# Interface preferences of a minibinder against RecO

The target was the DNA repair protein RecO from Bacteroidota: MTLHNTKGIVLRTVKYGETSVIVTIFTELFGIQSYIVNGVRTSSKKGSGKANLFQPGAILDLTAYHNELHHLQRLREFKWGYLYQNIFFDVVKNSVALFMVELLSKTLKQPEANPELFYFAEDAFMHLDKADIQVAGNFPLYFALHLASFYGFRFSDKYSEQTPYLDLQEGEFVHEHPVHPHFLSYPYSYITSQLLKVMQPHELSQIKLNQETRRTLLHAYQTYYILHFADFGAMKTLPVLQEVLG

The starting design was a 67-residue minibinder: MDDFDDLFREFRDQFFDFDDYKKYFIRAFRDYGPGHDPDKTRRVVRLFIEAVKDFFGDDDDDDFRRR

This is the structural model for those sequences.
Amino acid sequence: MTLHNTKGIVLRTVKYGETSVIVTIFTELFGIQSYIVNGVRTSSKKGSGKANLFQPGAILDLTAYHNELHHLQRLREFKWGYLYQNIFFDVVKNSVALFMVELLSKTLKQPEANPELFYFAEDAFMHLDKADIQVAGNFPLYFALHLASFYGFRFSDKYSEQTPYLDLQEGEFVHEHPVHPHFLSYPYSYITSQLLKVMQPHELSQIKLNQETRRTLLHAYQTYYILHFADFGAMKTLPVLQEVLG
Amino acid sequence: MDDFDDLFREFRDQFFDFDDYKKYFIRAFRDYGPGHDPDKTRRVVRLFIEAVKDFFGDDDDDDFRRR
């Protein structure tokens, strides 16, 4: 058993006993890990309560024990790796952050570390925290589309007048609409092509979408994940976003 | 302000039990409520609570594997 320094993004926190939690964290060095953390829930005031660091989406710097033979690891030290200015205090940004956490939780099934995916997620949460209203509204679309790249289910951006339909089953832009119902037509297929071209989150302010379009695309991208991930199921954060962004 | 405290008390039994997290939630929805229709605010609060239940558990750690 050795000590390691790693960054982590909190995905889920379960109460354990009177003062402890079990925390599921997506870590830079070890992928998804479960940690027991003692003494973080307390009835005494202020100074000993640290449960707020284990909120979903929190970015932490960790000093952690790691033993590959154990399913449950121990944390020695933990602190904010990035101190959010807005996400926990803004209903829109918090709702988007929870969507992103849920999507990560449902898709991170491989035991291996994936540092590139970790850096993408970390960067996304930090950008969301500082986003203006236009960027925040489009952010869940951007995140869902670009996250898919890490699992081999990326859309190949081949939108054209000759291939104006996006087949959600195949993940391809096609000439004619498919015989199955899981596809997008213009303008939704075109808008997806524009979103796929976004390299930096601030560019999302240039894509103007109304409420109806955001709803349609969010639902379509959930369908895309349902079609490509076993046991994905419906996302519980999606109805929240559809109310908050609408 | 006091109107949201009453609304939050209405949903308290459905809410997870992390004291520090509760105060961030309360503050966020106090800032949200005045800019929106009260019925919409109540609906958003309910949906939010339903969504966050999966991210917080209570002494039951066996659902990490079940779906």

The site combined a strand region around RecO Thr13 with helical surfaces around Phe89, Leu98 and Val240. Binder helix 2 lay against Asn52, Phe89 and Val91, while helix 3 ran from Glu243 across Leu98 to Thr13. All structures were computed, and every binding outcome was inferred from them rather than measured.

## The two contact helices and the tail

The first variant, Asp17Asn with Val44Ile, was predicted to be harmful. In helix 3, the larger isoleucine rested on RecO Glu243 instead of Val244, trading a nonpolar partner for a charged one. Binder loop residue 17 only grazed the target in either form.

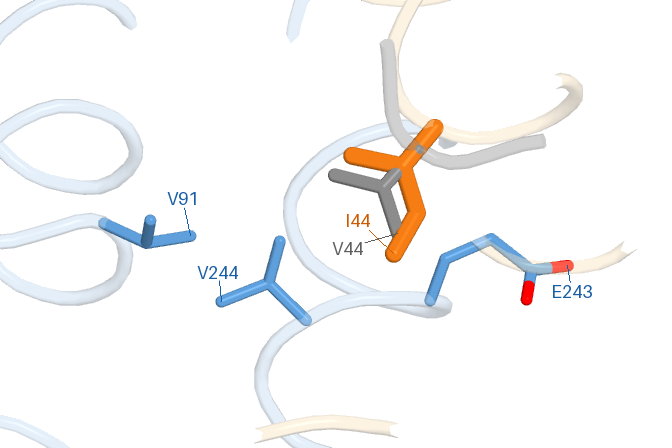
Val44Ile, with the old side chain in gray, the new one in orange, and RecO Val91, Glu243 and Val244 in blue. These views use one predicted model apiece and draw its polar contacts as dashes; some don't hold up in repeat predictions, and the text doesn't count them.

Ala28Ile with Phe64Gln was predicted to be strongly harmful. Residue 28 in helix 2 moved from RecO Phe89 to Val91, and the binder shifted. In the tail loop, glutamine lost the phenylalanine's packing against RecO Val14 and Ile22, plausibly because an amide suited that nonpolar patch poorly.

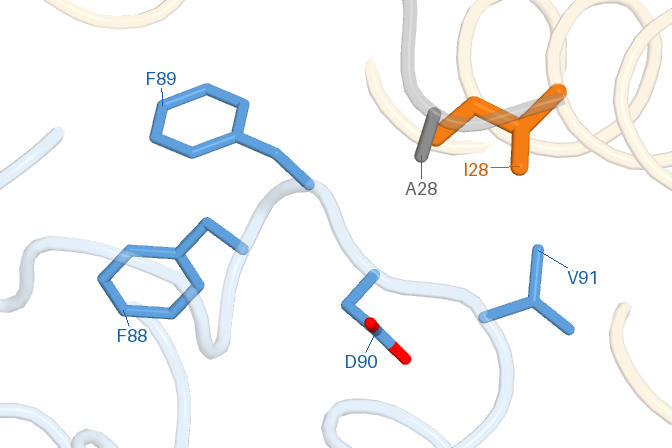
Ala28Ile beside RecO Phe88, Phe89, Asp90 and Val91.

Combining Ala28Met, Asp31Arg and Thr41Val was also strongly harmful in the prediction. Methionine reached RecO Phe89 and Val91, but binder residues 31 and 41 still had no steady partner. The binder shifted and lost helix 2 contacts with RecO Asn52 and Gln55, though no single change could be blamed.

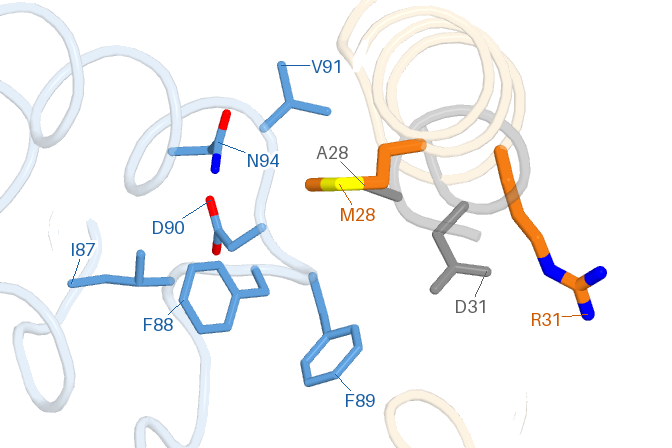
Ala28Met and Asp31Arg near RecO Phe88, Phe89 and Val91.

Tyr32Phe and Asp59Leu together were predicted to be harmful. Phe32 in helix 2 kept RecO Val91 and added Val244. In the tail, Leu59 exchanged a hydrogen bond to the RecO Gly17 backbone for packing on Val14 and Ile22. Binder Phe64 lost Val14, suggesting competition for one patch.

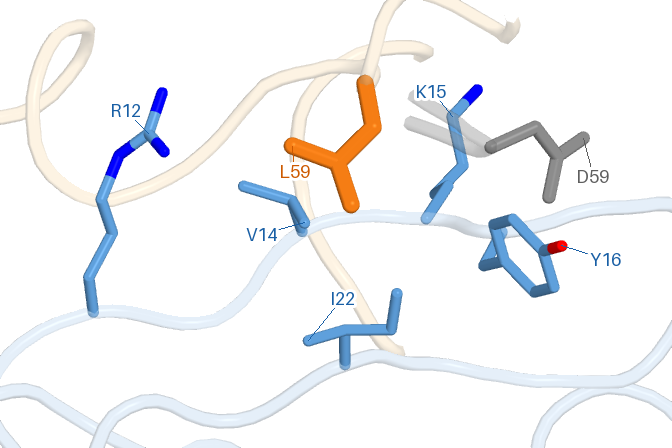
Asp59Leu near RecO Val14 and Ile22, with the old binder laid onto the new pose.

## The face of helix 3

The set Asp20Pro, Leu47Phe and Phe48Trp was predicted to be harmless but offered no gain, so it was not kept. Phe47 covered the same RecO residues as leucine had: Pro239, Val240 and Glu243. Trp48 retained RecO Leu98 and hydrogen-bonded to Asn94, suggesting room for a larger ring. Pro20 in helix 2 merely brushed RecO Asn52, against which aspartate had packed.

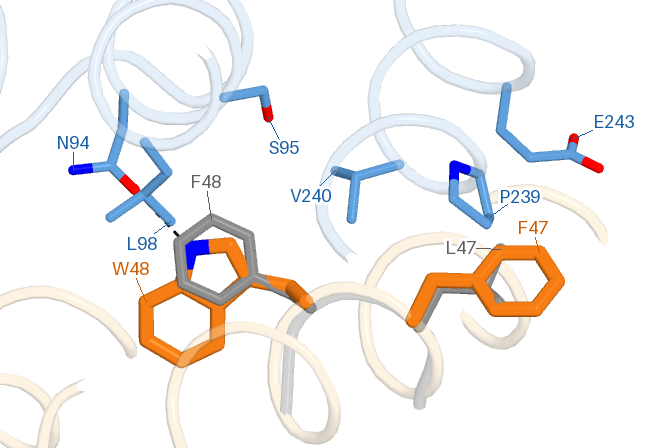
Leu47Phe and Phe48Trp facing RecO Asn94, Leu98, Pro239 and Val240.

Lys40Ser, Phe56Ser and Asp63Glu made a variant predicted to be severely harmful. The binder could no longer be placed reliably, so its new contacts were unknown. Previously, Lys40 had hydrogen-bonded to the RecO Glu243 backbone, Phe56 had covered RecO Thr13 and Pro56, and tail residue Asp63 had paired with RecO Arg12. Any of these could have mattered.

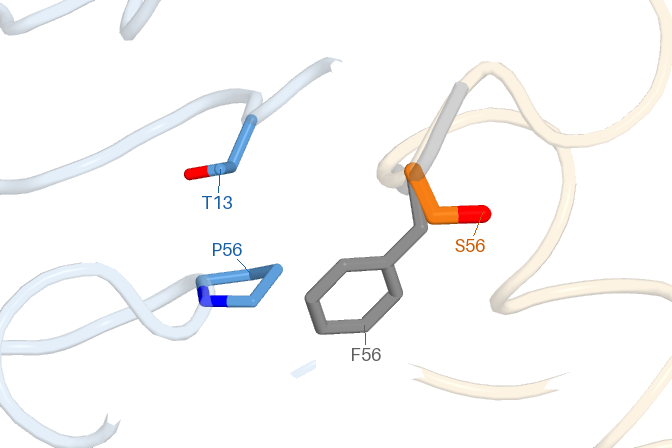
Phe56Ser with RecO Thr13 and Pro56.

The prediction for Phe48Gln with Phe55Leu was harmful. Gln48 left RecO Asn94 and Leu98 for Val240. Leu55 kept the backbone hydrogen bond to RecO Thr13 but no longer reached Leu98, Glu102 or Thr237. The pose shifted, perhaps because both changes withdrew nonpolar cover from Leu98.

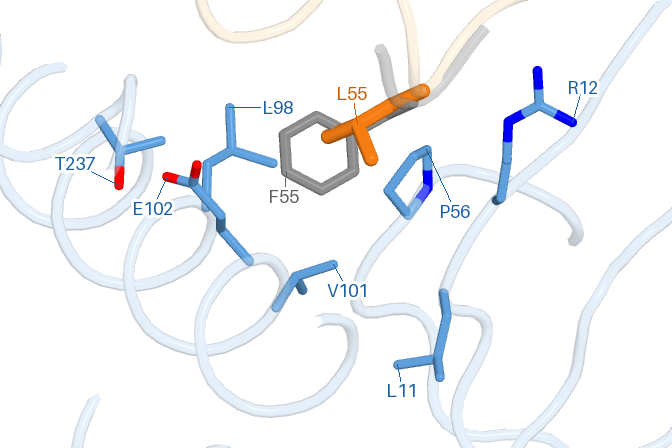
Phe55Leu among RecO Pro56, Leu98, Val101, Glu102 and Thr237.

Arg27Asn, Phe48Val and Asp54Glu were jointly predicted to be harmful. The small Val48 touched RecO Val240 in place of Asn94 and Leu98, and residue 27 in helix 2 largely let go of RecO Phe89. Glu54 lost the salt bridge to RecO Lys236 and approached Glu102, where like charges would be expected to repel.

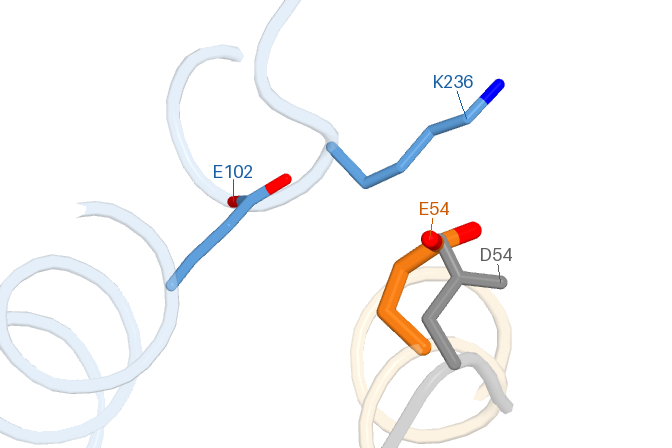
Asp54Glu near RecO Glu102 and Lys236.

A variant carrying Tyr21Phe, Arg27Glu, Asp54Trp and Asp59Glu was likewise predicted to be harmful. Trp54 still leaned on RecO Lys236 but could not form a salt bridge, and Glu59 lost the bond to RecO Gly17. In helix 2, Phe21 kept RecO Gln55, while Glu27 only skimmed RecO Phe89. Several small losses may have added up.

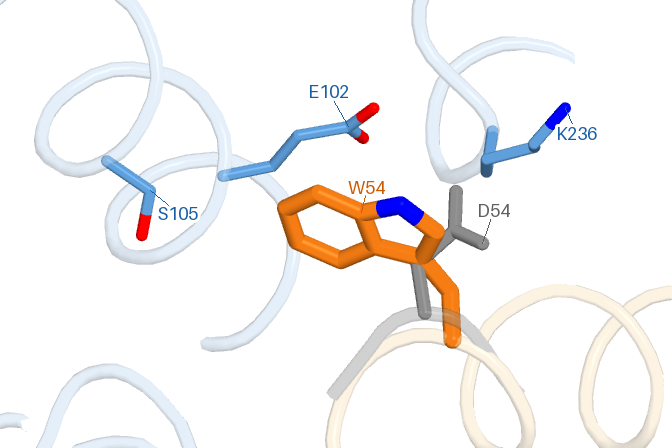
Asp54Trp beside RecO Glu102, Ser105 and Lys236.

Pairing Ala28Glu with Phe48Tyr was predicted to be harmful, leaving the starting sequence as the best design so far. Tyr48 retained RecO Leu98 and hydrogen-bonded to Asn94. Residue 28 moved from RecO Phe89 to Val91, placing a charge against a nonpolar side chain, which may have been costly.

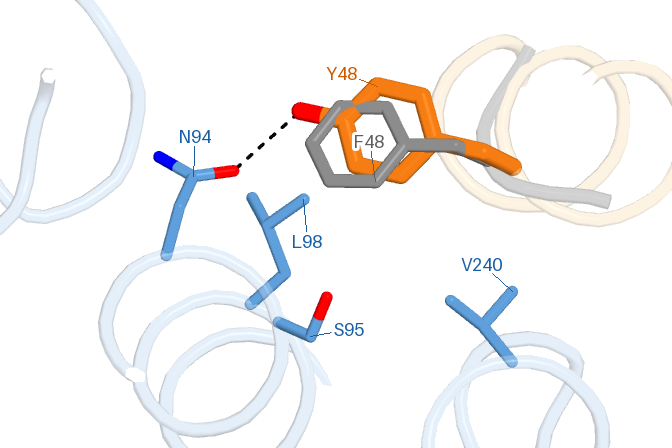
Phe48Tyr facing RecO Asn94, Ser95, Leu98 and Val240.

Together, Lys22Ala, Ala51Val, Val52Leu and Phe55Met were predicted to be helpful, and all were carried forward. Val51 added RecO Leu98 to its contacts with Lys236 and Thr237, and Leu52 stayed on Leu98. Met55 lost RecO Thr237 but, unlike the earlier leucine, still reached Leu98 and Glu102. A closer nonpolar fit around Leu98 was a plausible reason for the gain. In helix 2, residue 22 had no steady contact, and Tyr24 left RecO Asn52 and Gln55, so those contacts appeared dispensable.

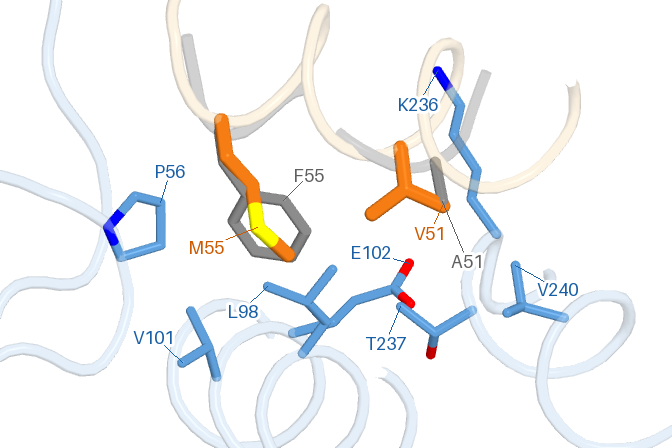
Phe55Met and Ala51Val with RecO Pro56, Leu98, Val101 and Thr237.

## Helix 2 and its surroundings

On that background, Tyr24Lys with Phe25Leu was predicted to be helpful and became the best design so far. Lys24 lay against RecO Phe88 and Phe89 as tyrosine had, presumably through its hydrocarbon stem. Leu25 packed against RecO Asn94, whereas phenylalanine had only grazed Phe88. Contacts elsewhere were both gained and lost, leaving the cause unclear.

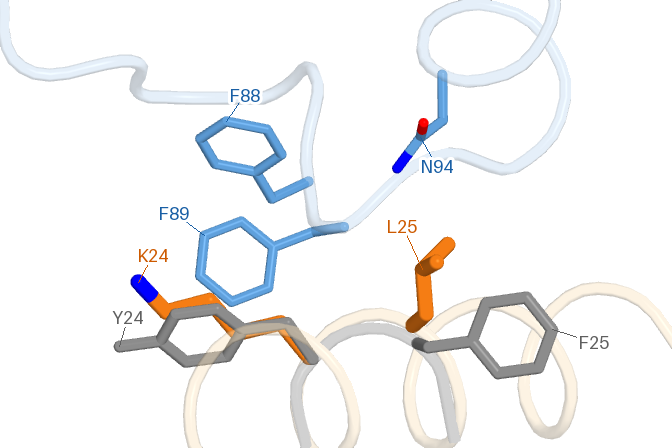
Tyr24Lys and Phe25Leu near RecO Phe88, Phe89 and Asn94.

Adding Ala28Met, Asp31Arg and Asp54Gly was also predicted to be helpful, and these changes were kept. Where alanine had touched RecO Phe89 and Asp90, methionine spanned Phe88, Asp90, Val91 and Asn94. Residue 31, previously unengaged, now hydrogen-bonded to the RecO Phe88 backbone and rested on Phe89. Gly54 kept the backbone bond to RecO Arg12 but gave up the Lys236 salt bridge. Met28 and Arg31 had earlier appeared in a strongly harmful variant, so their value probably depended on the surrounding sequence.

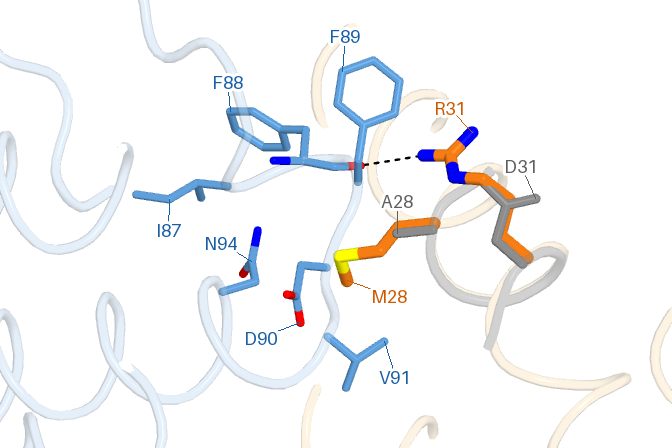
Ala28Met and Asp31Arg alongside RecO Phe88, Phe89, Asp90, Val91 and Asn94.

Phe18His, Pro34Arg and Gly35Lys were predicted to be harmful as a group. Binder loop residue 18 left RecO Thr13 and Ala51 for Ser43, and the pose moved, possibly because the more polar ring was a poorer anchor. Helix 2 residues 34 and 35 had no lasting target contact, although replacing proline and glycine could have altered the backbone.

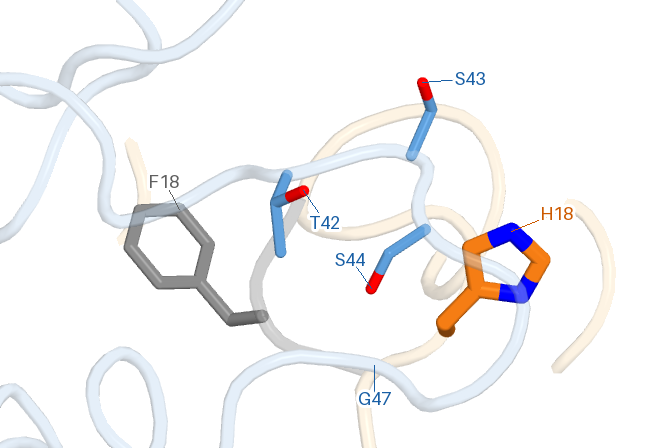
Phe18His near RecO Thr42, Ser43 and Ser44, with the old binder laid onto the new pose.

The combination of Tyr21Leu, Phe48Tyr and Glu50Gln was predicted to be harmful. Leu21 kept RecO Gln55 but lost Pro56, Phe88 and a backbone bond to Asn52. In helix 3, residue 50 remained marginal, while Tyr48 added hydrogen bonds to RecO Asn94 and Ser95. These may not have repaid the lost packing or the cost of removing a hydroxyl from water.

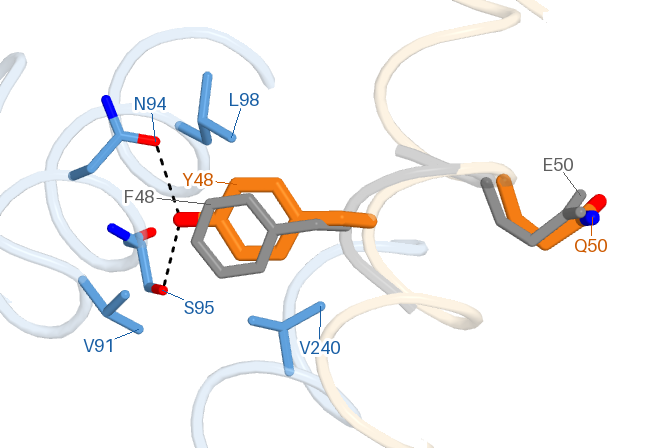
Phe48Tyr and Glu50Gln with RecO Asn94, Ser95, Leu98 and Val240.

## The interface as a whole

The best design overall carried Lys22Ala, Tyr24Lys, Phe25Leu, Ala28Met, Asp31Arg, Ala51Val, Val52Leu, Asp54Gly and Phe55Met. It was predicted to be far better than the start, with a confidently modelled interface.

Its sequence was: MDDFDDLFREFRDQFFDFDDYAKKLIRMFRRYGPGHDPDKTRRVVRLFIEVLKGMFGDDDDDDFRRR

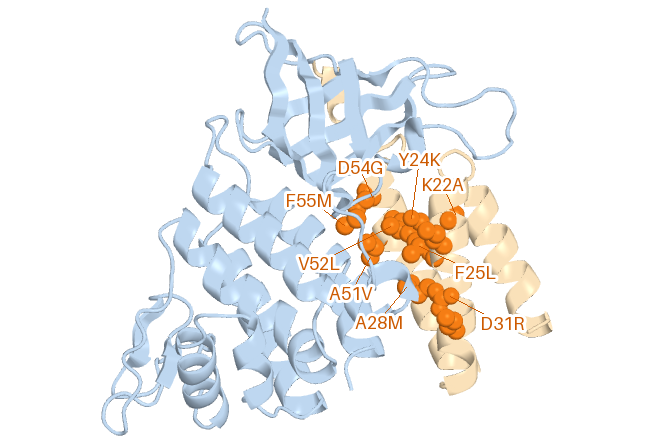
The final complex, with RecO in pale blue, the binder in pale orange and side chains that differ from the start as orange spheres.

The predictions favored a nonpolar helix 3 face around RecO Leu98: an aromatic ring at binder position 48, valine at 51, leucine at 52 and a long, flexible methionine at 55, whose backbone bonded to RecO Thr13. Binder Phe18 and Phe56 also covered Thr13. Along helix 2, they favored tyrosine at 21, lysine at 24, leucine at 25, methionine at 28 and arginine at 31, all gathered around RecO Phe88.

Disfavored variants included those with glutamine, valine or tyrosine at binder position 48, leucine at 21 or 55, isoleucine or glutamate at 28, or polar replacements for Phe18, Phe56 or Phe64. Because changes always came in groups, these preferences described combinations rather than isolated residues. Overall, the predictions favored well-fitted packing around RecO Leu98 and Phe88 over extra hydrogen bonds from binder position 48 or a preserved salt bridge from position 54.